Editing a minibinder against a bacterial SAM-dependent methyltransferase

The target is a bacterial SAM-dependent methyltransferase.

Target sequence: MKLKEIVPWGRSFCEYRDMFLLTDDDLQRRILGCGDGPAAFNAELTETGGSVVSVDPVYRFSADEIHSGVDDARSQIVSEVTKNVENYIWDSIRDVDHLVETRMAAMELFFNDFEQGKSSGRYVEASLPELPFENNVFDLALCSHFLFLYSDHVSLEQHILSMKELCRVAREVRVYPLVTLDGKRSPHIEPVVSDLRSDGFDVSFENVRYRFQKGAEEMIVVA

Starting binder sequence: DDDDEENLKEFRKDLEDLFETYKETGNFFKFLDDAFELGEEYESKGKLSRKEARAAILKFFFKFS

Predicted starting complex, target first:
Amino acid sequence: MKLKEIVPWGRSFCEYRDMFLLTDDDLQRRILGCGDGPAAFNAELTETGGSVVSVDPVYRFSADEIHSGVDDARSQIVSEVTKNVENYIWDSIRDVDHLVETRMAAMELFFNDFEQGKSSGRYVEASLPELPFENNVFDLALCSHFLFLYSDHVSLEQHILSMKELCRVAREVRVYPLVTLDGKRSPHIEPVVSDLRSDGFDVSFENVRYRFQKGAEEMIVVA
Amino acid sequence: DDDDEENLKEFRKDLEDLFETYKETGNFFKFLDDAFELGEEYESKGKLSRKEARAAILKFFFKFS
Repeated sequence: MKLKEIVPWGRSFCEYRDMFLLTDDDLQRRILGCGDGPAAFNAELTETGGSVVSVDPVYRFSADEIHSGVDDARSQIVSEVTKNVENYIWDSIRDVDHLVETRMAAMELFFNDFEQGKSSGRYVEASLPELPFENNVFDLALCSHFLFLYSDHVSLEQHILSMKELCRVAREVRVYPLVTLDGKRSPHIEPVVSDLRSDGFDVSFENVRYRFQKGAEEMIVVA
Repeated sequence: DDDDEENLKEFRKDLEDLFETYKETGNFFKFLDDAFELGEEYESKGKLSRKEARAAILKFFFKFS
């Protein structure tokens, strides 16, 4: 799994806006970031006065531990992206050097914020399919690069439980991307959508502005 | 030293075996909790420091996330 071994780098606030089509109105809502890792979204939204909580199992680690892990993975990630340059769209991220620069800048914002944010409750160590929140605490949940992406490691049953848990804690849920690590549409999408609709949820698909991994052009919206 | 290297190799193999068990069931989320418990077991037996076990788990996690 050479391509599947690429460590996800934390994405910038601007990438989140494009991945989830976030409007200024969305940014005023109570937001859950599920699977944010070392993304800059929480730090940058908080800086502007927004309300966001991020959950990720990686938040069990300290900022220094996560930083070391990112540094250790850097040369492998660069090598894998360079070997597979044809699998990406080089537009807003212009080339591999720009990718590294953009992602390292975003993660630096995360590292500078993480320990204070964690002690103030903005970063919570937690894992789907069971989140430590009451019903409808959030207006909007954003699940980035976890559900459907890891369909080889997360069963259909765990996808259903996880989507229902996101819908329990948030009034609206957005999940991006809908492709697996191999770039194929996840086989779990249709069964999950069917289950959610049978429970009365409104499920739609949106073409997003974000273009980086080829084929990763859609998100699911559940309300 | 050689004992430290051997203990780390043993731990990584145990992490891989644990992951394969949860991969078959699709219960990846539980794997992470159990991986930390395995690290505590190695620490309590003096086979790895807390820092060594946590670094190995994190490296394994980054490989699959």

Every structure and binding outcome described here comes from computation, and none from experiment.

The first design changes the binder's phenylalanine 29 to isoleucine, in helix 2, which makes predicted binding far stronger. Phe29 lay against target Leu128, Pro129, Phe146 and Val154, whereas Ile29 sits on Pro57, Glu125, Ala126 and Ser127. Binder Glu24 gains a backbone hydrogen bond with target Ser155, and binder Thr25 and Phe28 reach target Gln158 and Pro57 respectively, although binder Arg54 loses its contacts with target Arg60 and Phe61. The smaller, branched side chain probably lets this region seat better. This design becomes the incumbent, the best so far and the base for further edits.

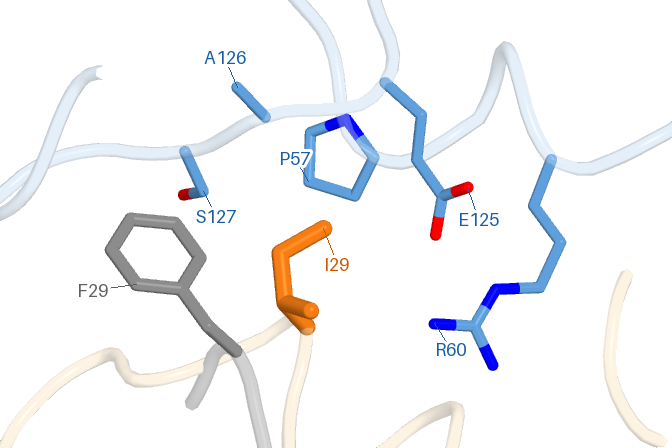
Phenylalanine 29 to isoleucine, with the old side chain in gray overlaid on the new pose, the new one in orange, and target Pro57, Arg60, Glu125, Ala126 and Ser127 in blue. The close-ups each come from a single predicted structure, whose polar contacts are dashed; the text goes by what most predictions agree on, which may be fewer bonds.

The next design changes phenylalanine 28 to tyrosine and phenylalanine 36 to methionine in helix 2, lysine 63 to glutamate in helix 3, and the terminal serine 65 to valine. For predicted binding, the combination is beneficial. Tyr28 keeps target Pro57 and Phe146, Met36 keeps target Arg60 and Phe61, and Val65 retains the backbone bond to target Tyr150. Glu63 only grazes target Leu3, while binder Arg54 regains target Phe61. The contacts change little, and no single edit can take the credit. All four carry forward.

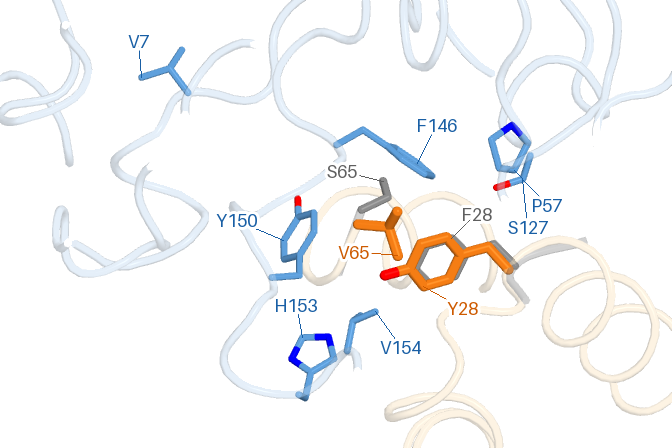
Phenylalanine 28 to tyrosine and serine 65 to valine, with target Pro57, Phe146 and Tyr150.

With glutamate 24 changed to glutamine in helix 1 and valine 65 to phenylalanine, the binder's modelled interaction roughly matches the incumbent's. Both positions keep their hydrogen bonds, to target Ser155 and Tyr150 respectively. These bonds use the binder's backbone, which may be why the side chains matter little here. Neither edit is kept.

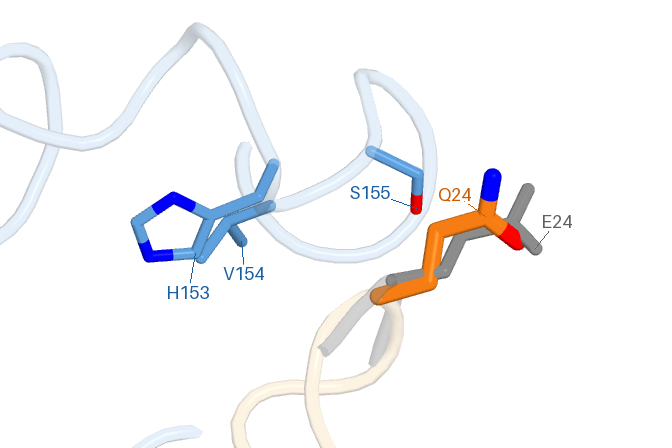
Glutamate 24 to glutamine, beside target His153, Val154 and Ser155.

Against the incumbent, changing threonine 25 to glutamine, at the end of helix 1, keeps predicted affinity near baseline. Either polar side chain rests on target Gln158, and the longer one finds no new partner. Thr25 stays.

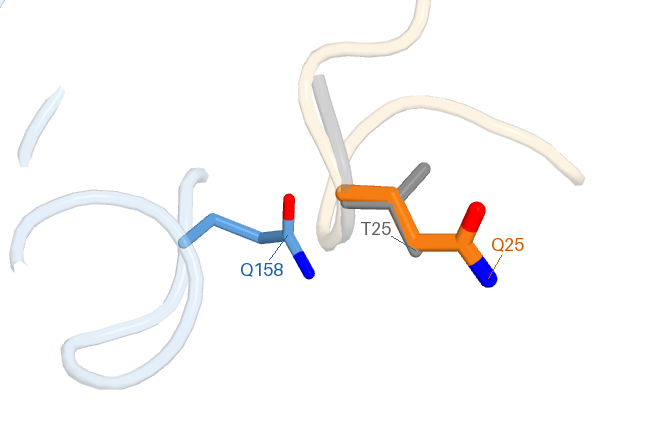
Threonine 25 to glutamine, beside target Gln158.

After changing glutamate 24 to asparagine and, in helix 3, phenylalanine 61 to asparagine, computed affinity turns out far lower. Asn24 loses the backbone bond to target Ser155. Asn61 merely brushes target Val58, where the ring had covered Pro57. Binder Thr25, Tyr28 and Phe62 also lose contacts. A small polar amide is plausibly a poor substitute for a ring against proline, but either edit could be responsible, and both are dropped.

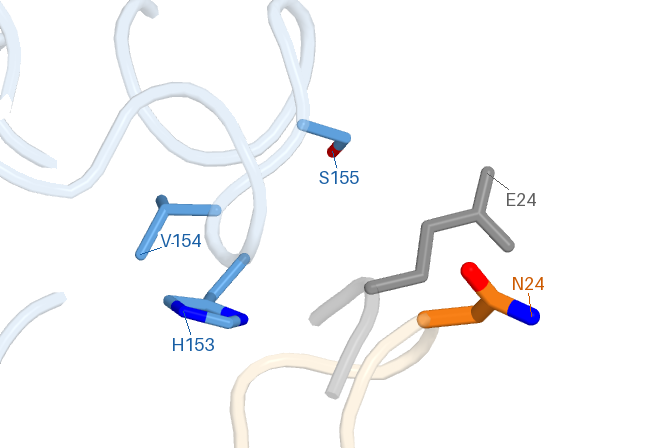
Glutamate 24 to asparagine, with target His153, Val154 and Ser155.

Changing glutamate 24 to histidine, glycine 26 to isoleucine, isoleucine 57 to valine and phenylalanine 61 to lysine makes predicted binding weaker. His24 adds a hydrogen bond to the backbone of target His153, and Ile26, in the loop after helix 1, reaches target Leu128, Pro129 and Phe146. Position 57 remains marginal. However, Lys61 finds no lasting partner, binder Ile29 leaves target Ser127, and binder Phe62 leaves target Val58. Losing the ring on target Pro57 may outweigh the additions. The incumbent stands.

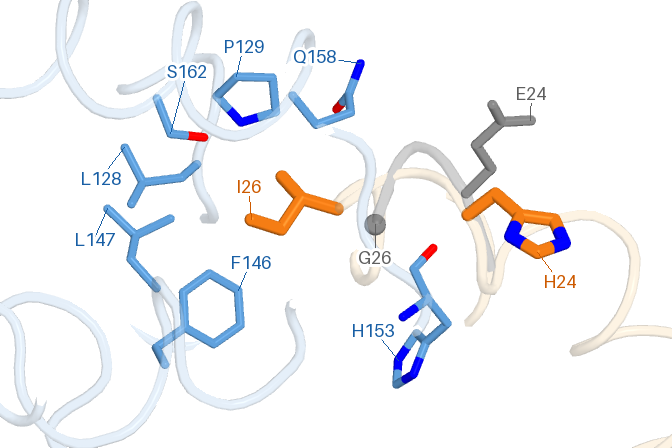
Glycine 26 to isoleucine and glutamate 24 to histidine, with target Leu128, Pro129, Phe146, His153 and Gln158.

Near the end of helix 3, the next design changes phenylalanine 62 to methionine and phenylalanine 64 to asparagine. As far as modelled binding goes, the pair is beneficial. Position 62 moves from target Val58 to Val70, and binder Phe61 picks up target Val58. Position 64 only skims target Leu3 and Tyr150, before and after. Flexible methionine may fit this nonpolar surface while leaving room for the neighbouring ring, though its effect is not isolated. This is the new incumbent.

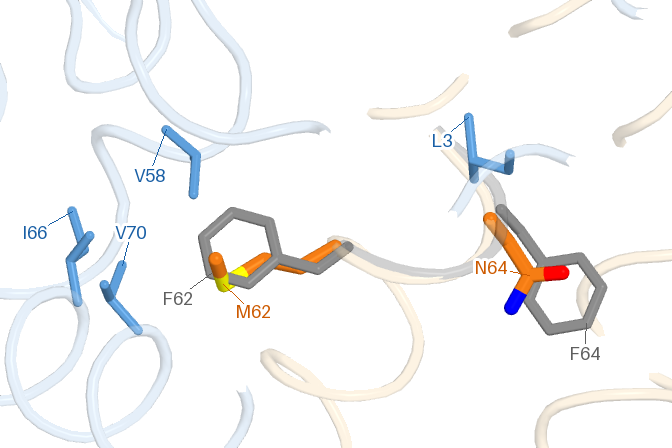
Phenylalanine 62 to methionine and phenylalanine 64 to asparagine, with target Leu3, Val58, Ile66 and Val70.

Carrying lysine 23 to tyrosine, isoleucine 29 to aspartate, aspartate 33 to glutamine and methionine 36 to tryptophan, the binder forms a far weaker predicted interaction than the incumbent. Tyr23 and Trp36 keep their predecessors' partners. Asp29 gains a backbone bond to target Ser127, but leaves Pro57 and puts a negative charge beside target Glu125. Gln33, being neutral, gives up the salt bridge with target Arg60. Charge repulsion and the lost ion pair are likely contributors. Nothing is kept.

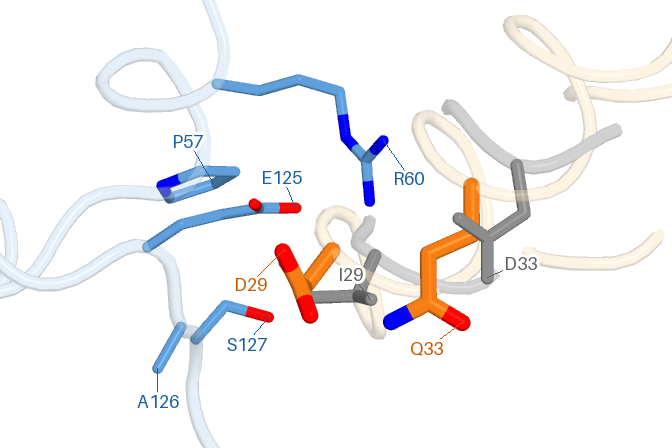
Isoleucine 29 to aspartate and aspartate 33 to glutamine, with target Pro57, Arg60, Glu125 and Ser127.

Relative to the incumbent, threonine 25 to aspartate leaves expected affinity about level. Asp25 leans on target Gln158 just as threonine and glutamine do, suggesting that this contact accepts various polar side chains. The incumbent is unchanged.

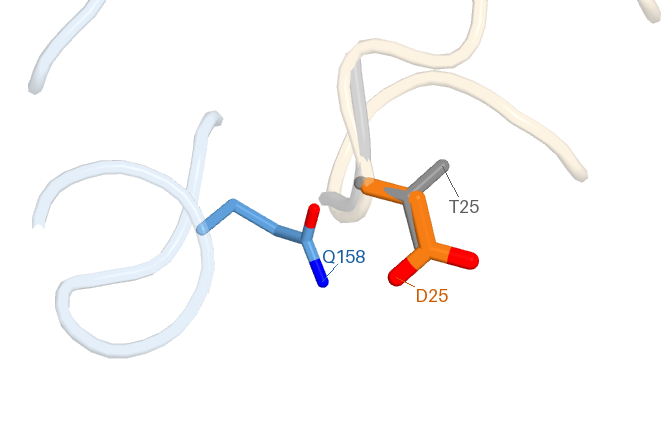
Threonine 25 to aspartate, beside target Gln158.

Following threonine 25 to glutamine and, in helix 2, leucine 32 to tryptophan, predicted affinity comes out far lower. Leu32 sat on target Pro57 and Arg60, with its backbone hydrogen-bonded to the latter. Trp32 instead meets target Pro57, Val58 and Phe61, and the binder shifts. Gln25 loses target Gln158, binder Glu24 loses its bond to target Ser155, and binder Ile29 leaves target Pro57 and Glu125. Since Gln25 alone is neutral, the bulky indole is the likely cause. Both edits are discarded.

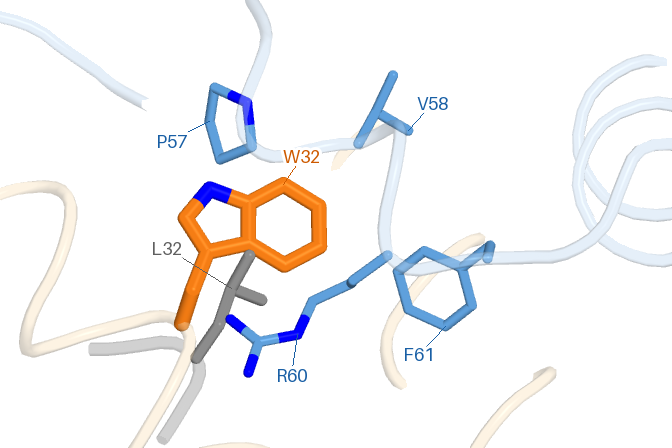
Leucine 32 to tryptophan, with target Pro57, Val58, Arg60 and Phe61.

Together, glutamate 24 to asparagine, isoleucine 29 to leucine, leucine 32 to tyrosine and aspartate 33 to arginine make computed binding far weaker. The binder cannot be placed reliably, so there are no new contacts to interpret. Asp33 had paired with target Arg60, and an arginine there could turn attraction into repulsion, but the other edits also alter interface residues. The incumbent remains.

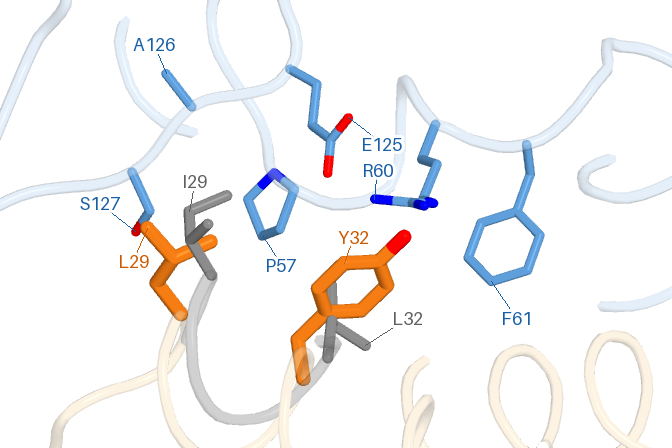
Isoleucine 29 to leucine and leucine 32 to tyrosine, with target Pro57, Arg60, Phe61 and Glu125.

Another design changes glutamate 24 to histidine, leucine 32 to tyrosine, phenylalanine 61 to isoleucine and valine 65 to tyrosine. For predicted binding, this set is strongly detrimental. His24 and Tyr32 preserve their backbone bonds, with the tyrosine spreading onto target Val58 and Phe61. Ile61 gives up target Pro57 and Val58, and Tyr65 trades the bond to target Tyr150 for contact with Leu3. Extra bulk at 32 and the missing ring at 61 may both cost. None carries forward.

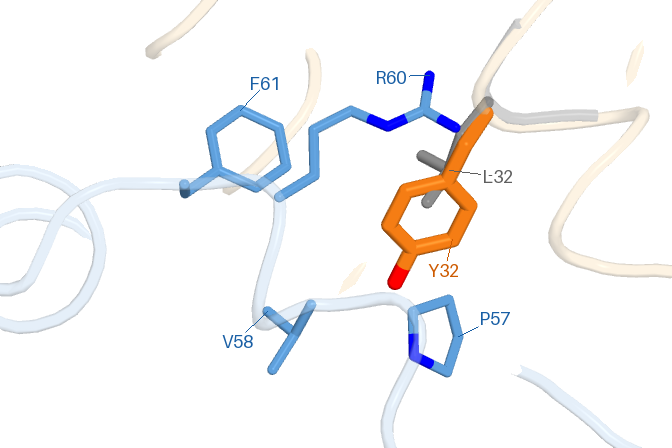
Leucine 32 to tyrosine, with target Pro57, Val58, Arg60 and Phe61.

With leucine 32 changed to phenylalanine and asparagine 64 to aspartate, the modelled interaction is weaker than the incumbent's. Phe32 extends to target Val58 and Phe61 but loses the backbone bond to Arg60, while position 64 stays peripheral. Each design with an aromatic at 32 has fared worse, which suggests that leucine's size suits the site, although other edits always came along. Leu32 and Asn64 stay.

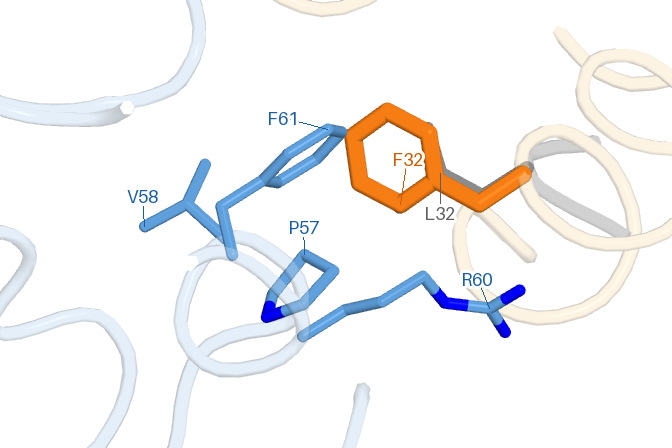
Leucine 32 to phenylalanine, with target Pro57, Val58, Arg60 and Phe61.

With the incumbent as baseline, arginine 54 to tryptophan and phenylalanine 61 to valine, both in helix 3, sharply lower predicted affinity. No trustworthy arrangement of the complex emerges, so only the old contacts offer clues. Tryptophan cannot reproduce the salt bridge from Arg54 to target Glu65, and valine is probably too short to cover target Pro57 and Val58. Both are dropped.

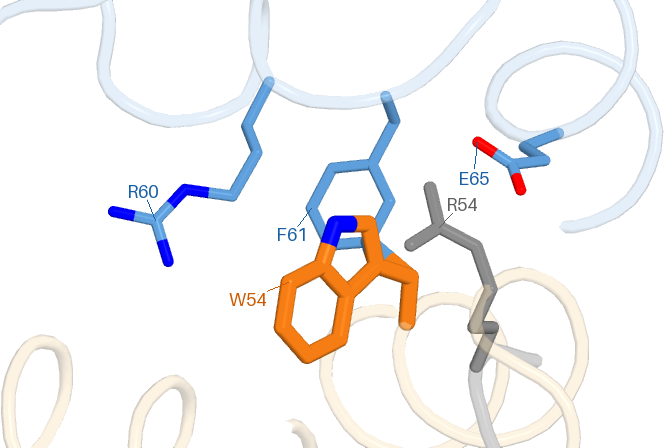
Arginine 54 to tryptophan, with target Arg60, Phe61 and Glu65.

Computed affinity after glutamate 63 to aspartate turns out essentially unchanged. In the incumbent, Glu63 lies against target Lys4 and forms a salt bridge with it. The shorter Asp63 keeps only the bridge, so that packing seems dispensable. Glu63 is retained.

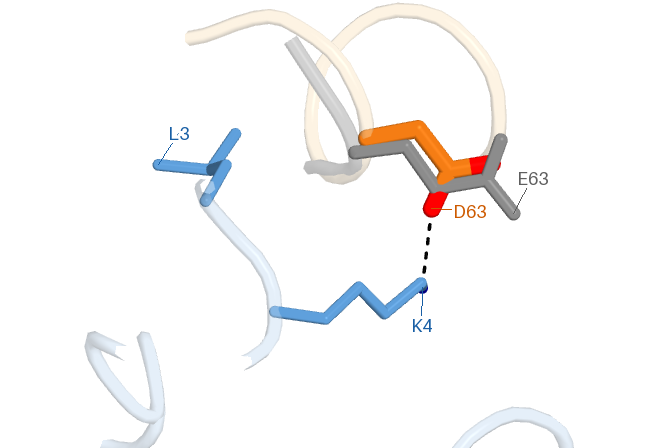
Glutamate 63 to aspartate, beside target Leu3 and Lys4.

Changing aspartate 4 to valine, asparagine 27 to aspartate, arginine 50 to glutamate and phenylalanine 61 to tyrosine makes little difference to predicted binding. The first three positions have no consistent target partner in either form. Tyr61 still covers target Pro57 and Val58 and adds a hydrogen bond to Asp56. Unlike the earlier replacements here, it preserves the ring, which supports the idea that aromatic packing is what counts. The incumbent holds.

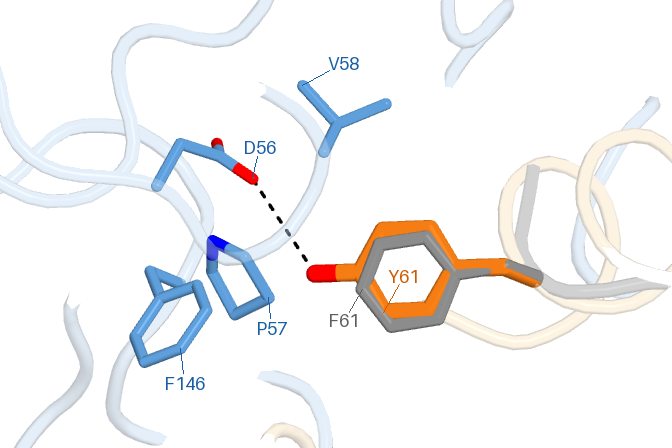
Phenylalanine 61 to tyrosine, with target Asp56, Pro57, Val58 and Phe146.

Carrying glutamate 24 to histidine and glutamate 63 to aspartate, the binder is expected to hold the target about as well as the incumbent does. His24 keeps the backbone bond with target Ser155 and adds a bond to the backbone of His153, while Asp63 still pairs with target Lys4. An added hydrogen bond may gain little when it replaces bonds to water. Neither edit is adopted.

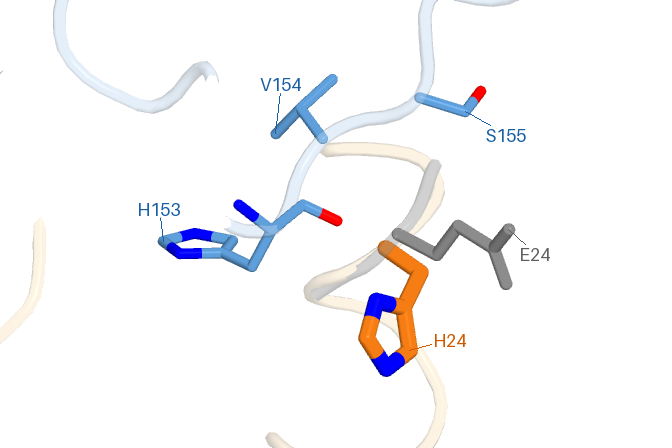
Glutamate 24 to histidine, beside target His153, Val154 and Ser155.

With glutamate 24 changed to tryptophan and arginine 54 to glutamate, the predicted interaction is far weaker than the incumbent's. Trp24 retains the bond with target Ser155 and rests on His153. Glu54 leaves target Phe61 and faces Glu65 with a like charge where there was a salt bridge. Binder Thr25 and Met36 also lose target Gln158 and Arg60 respectively. The charge reversal is the likelier cause, though it is not tested alone. Both edits are rejected.

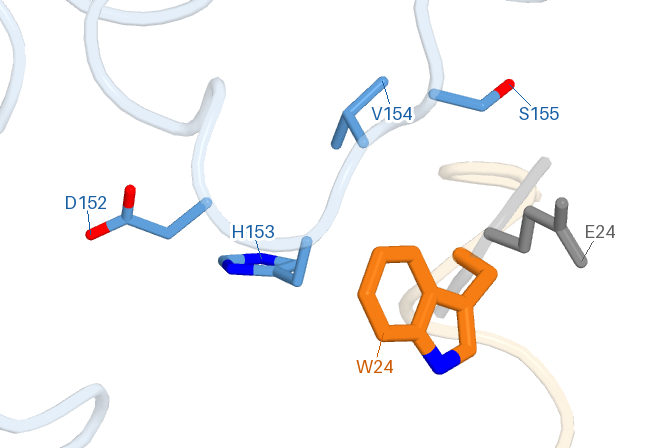
Glutamate 24 to tryptophan, with target Asp152, His153, Val154 and Ser155.

The best design overall is the seventh, which carries Tyr28, Ile29, Met36, Met62, Glu63, Asn64 and Val65. It is predicted to bind far better than the starting binder, and its interface is modelled with confidence.

Final binder sequence: DDDDEENLKEFRKDLEDLFETYKETGNYIKFLDDAMELGEEYESKGKLSRKEARAAILKFFMENV

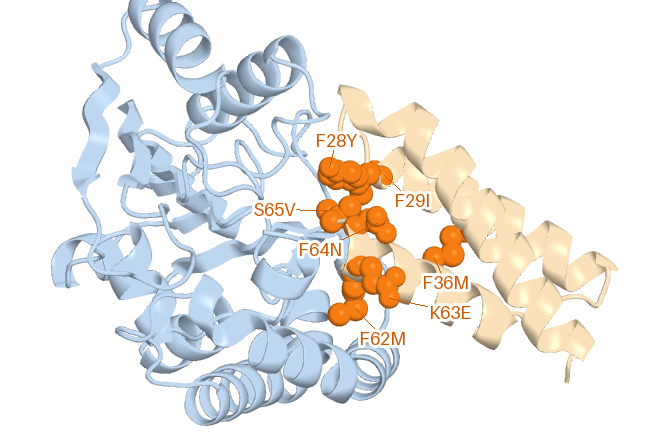
The final complex, with the target in pale blue, the binder in pale orange and side chains that differ from the start as orange spheres.

The predictions favor a binder whose helices 2 and 3 fit closely around target Pro57, Val58, Arg60 and Phe61. The clearest preference is for compact, nonpolar isoleucine over phenylalanine at binder position 29, the only gain traced to a single edit. Grouped edits point to leucine at 32 and an aromatic ring, phenylalanine or tyrosine, at 61. Binder Tyr28, Met36, Ile57, Leu58 and Met62 complete the packing.

Around that core, the predictions favor complementary charges: binder Asp33 against target Arg60 and binder Arg54 against target Glu65, with either acidic residue at 63 able to meet target Lys4. Binder positions 24 and 65 hold target Ser155 and Tyr150 through their backbones and, like 25, tolerate some substitution, although designs with Asn24, Trp24 or Tyr65 fare poorly alongside other edits. The features to avoid are aromatic bulk at 32, loss of the ring at 61, an acid at 29 or 54 facing a target glutamate, and removal of the charge pairs at 33 and 54.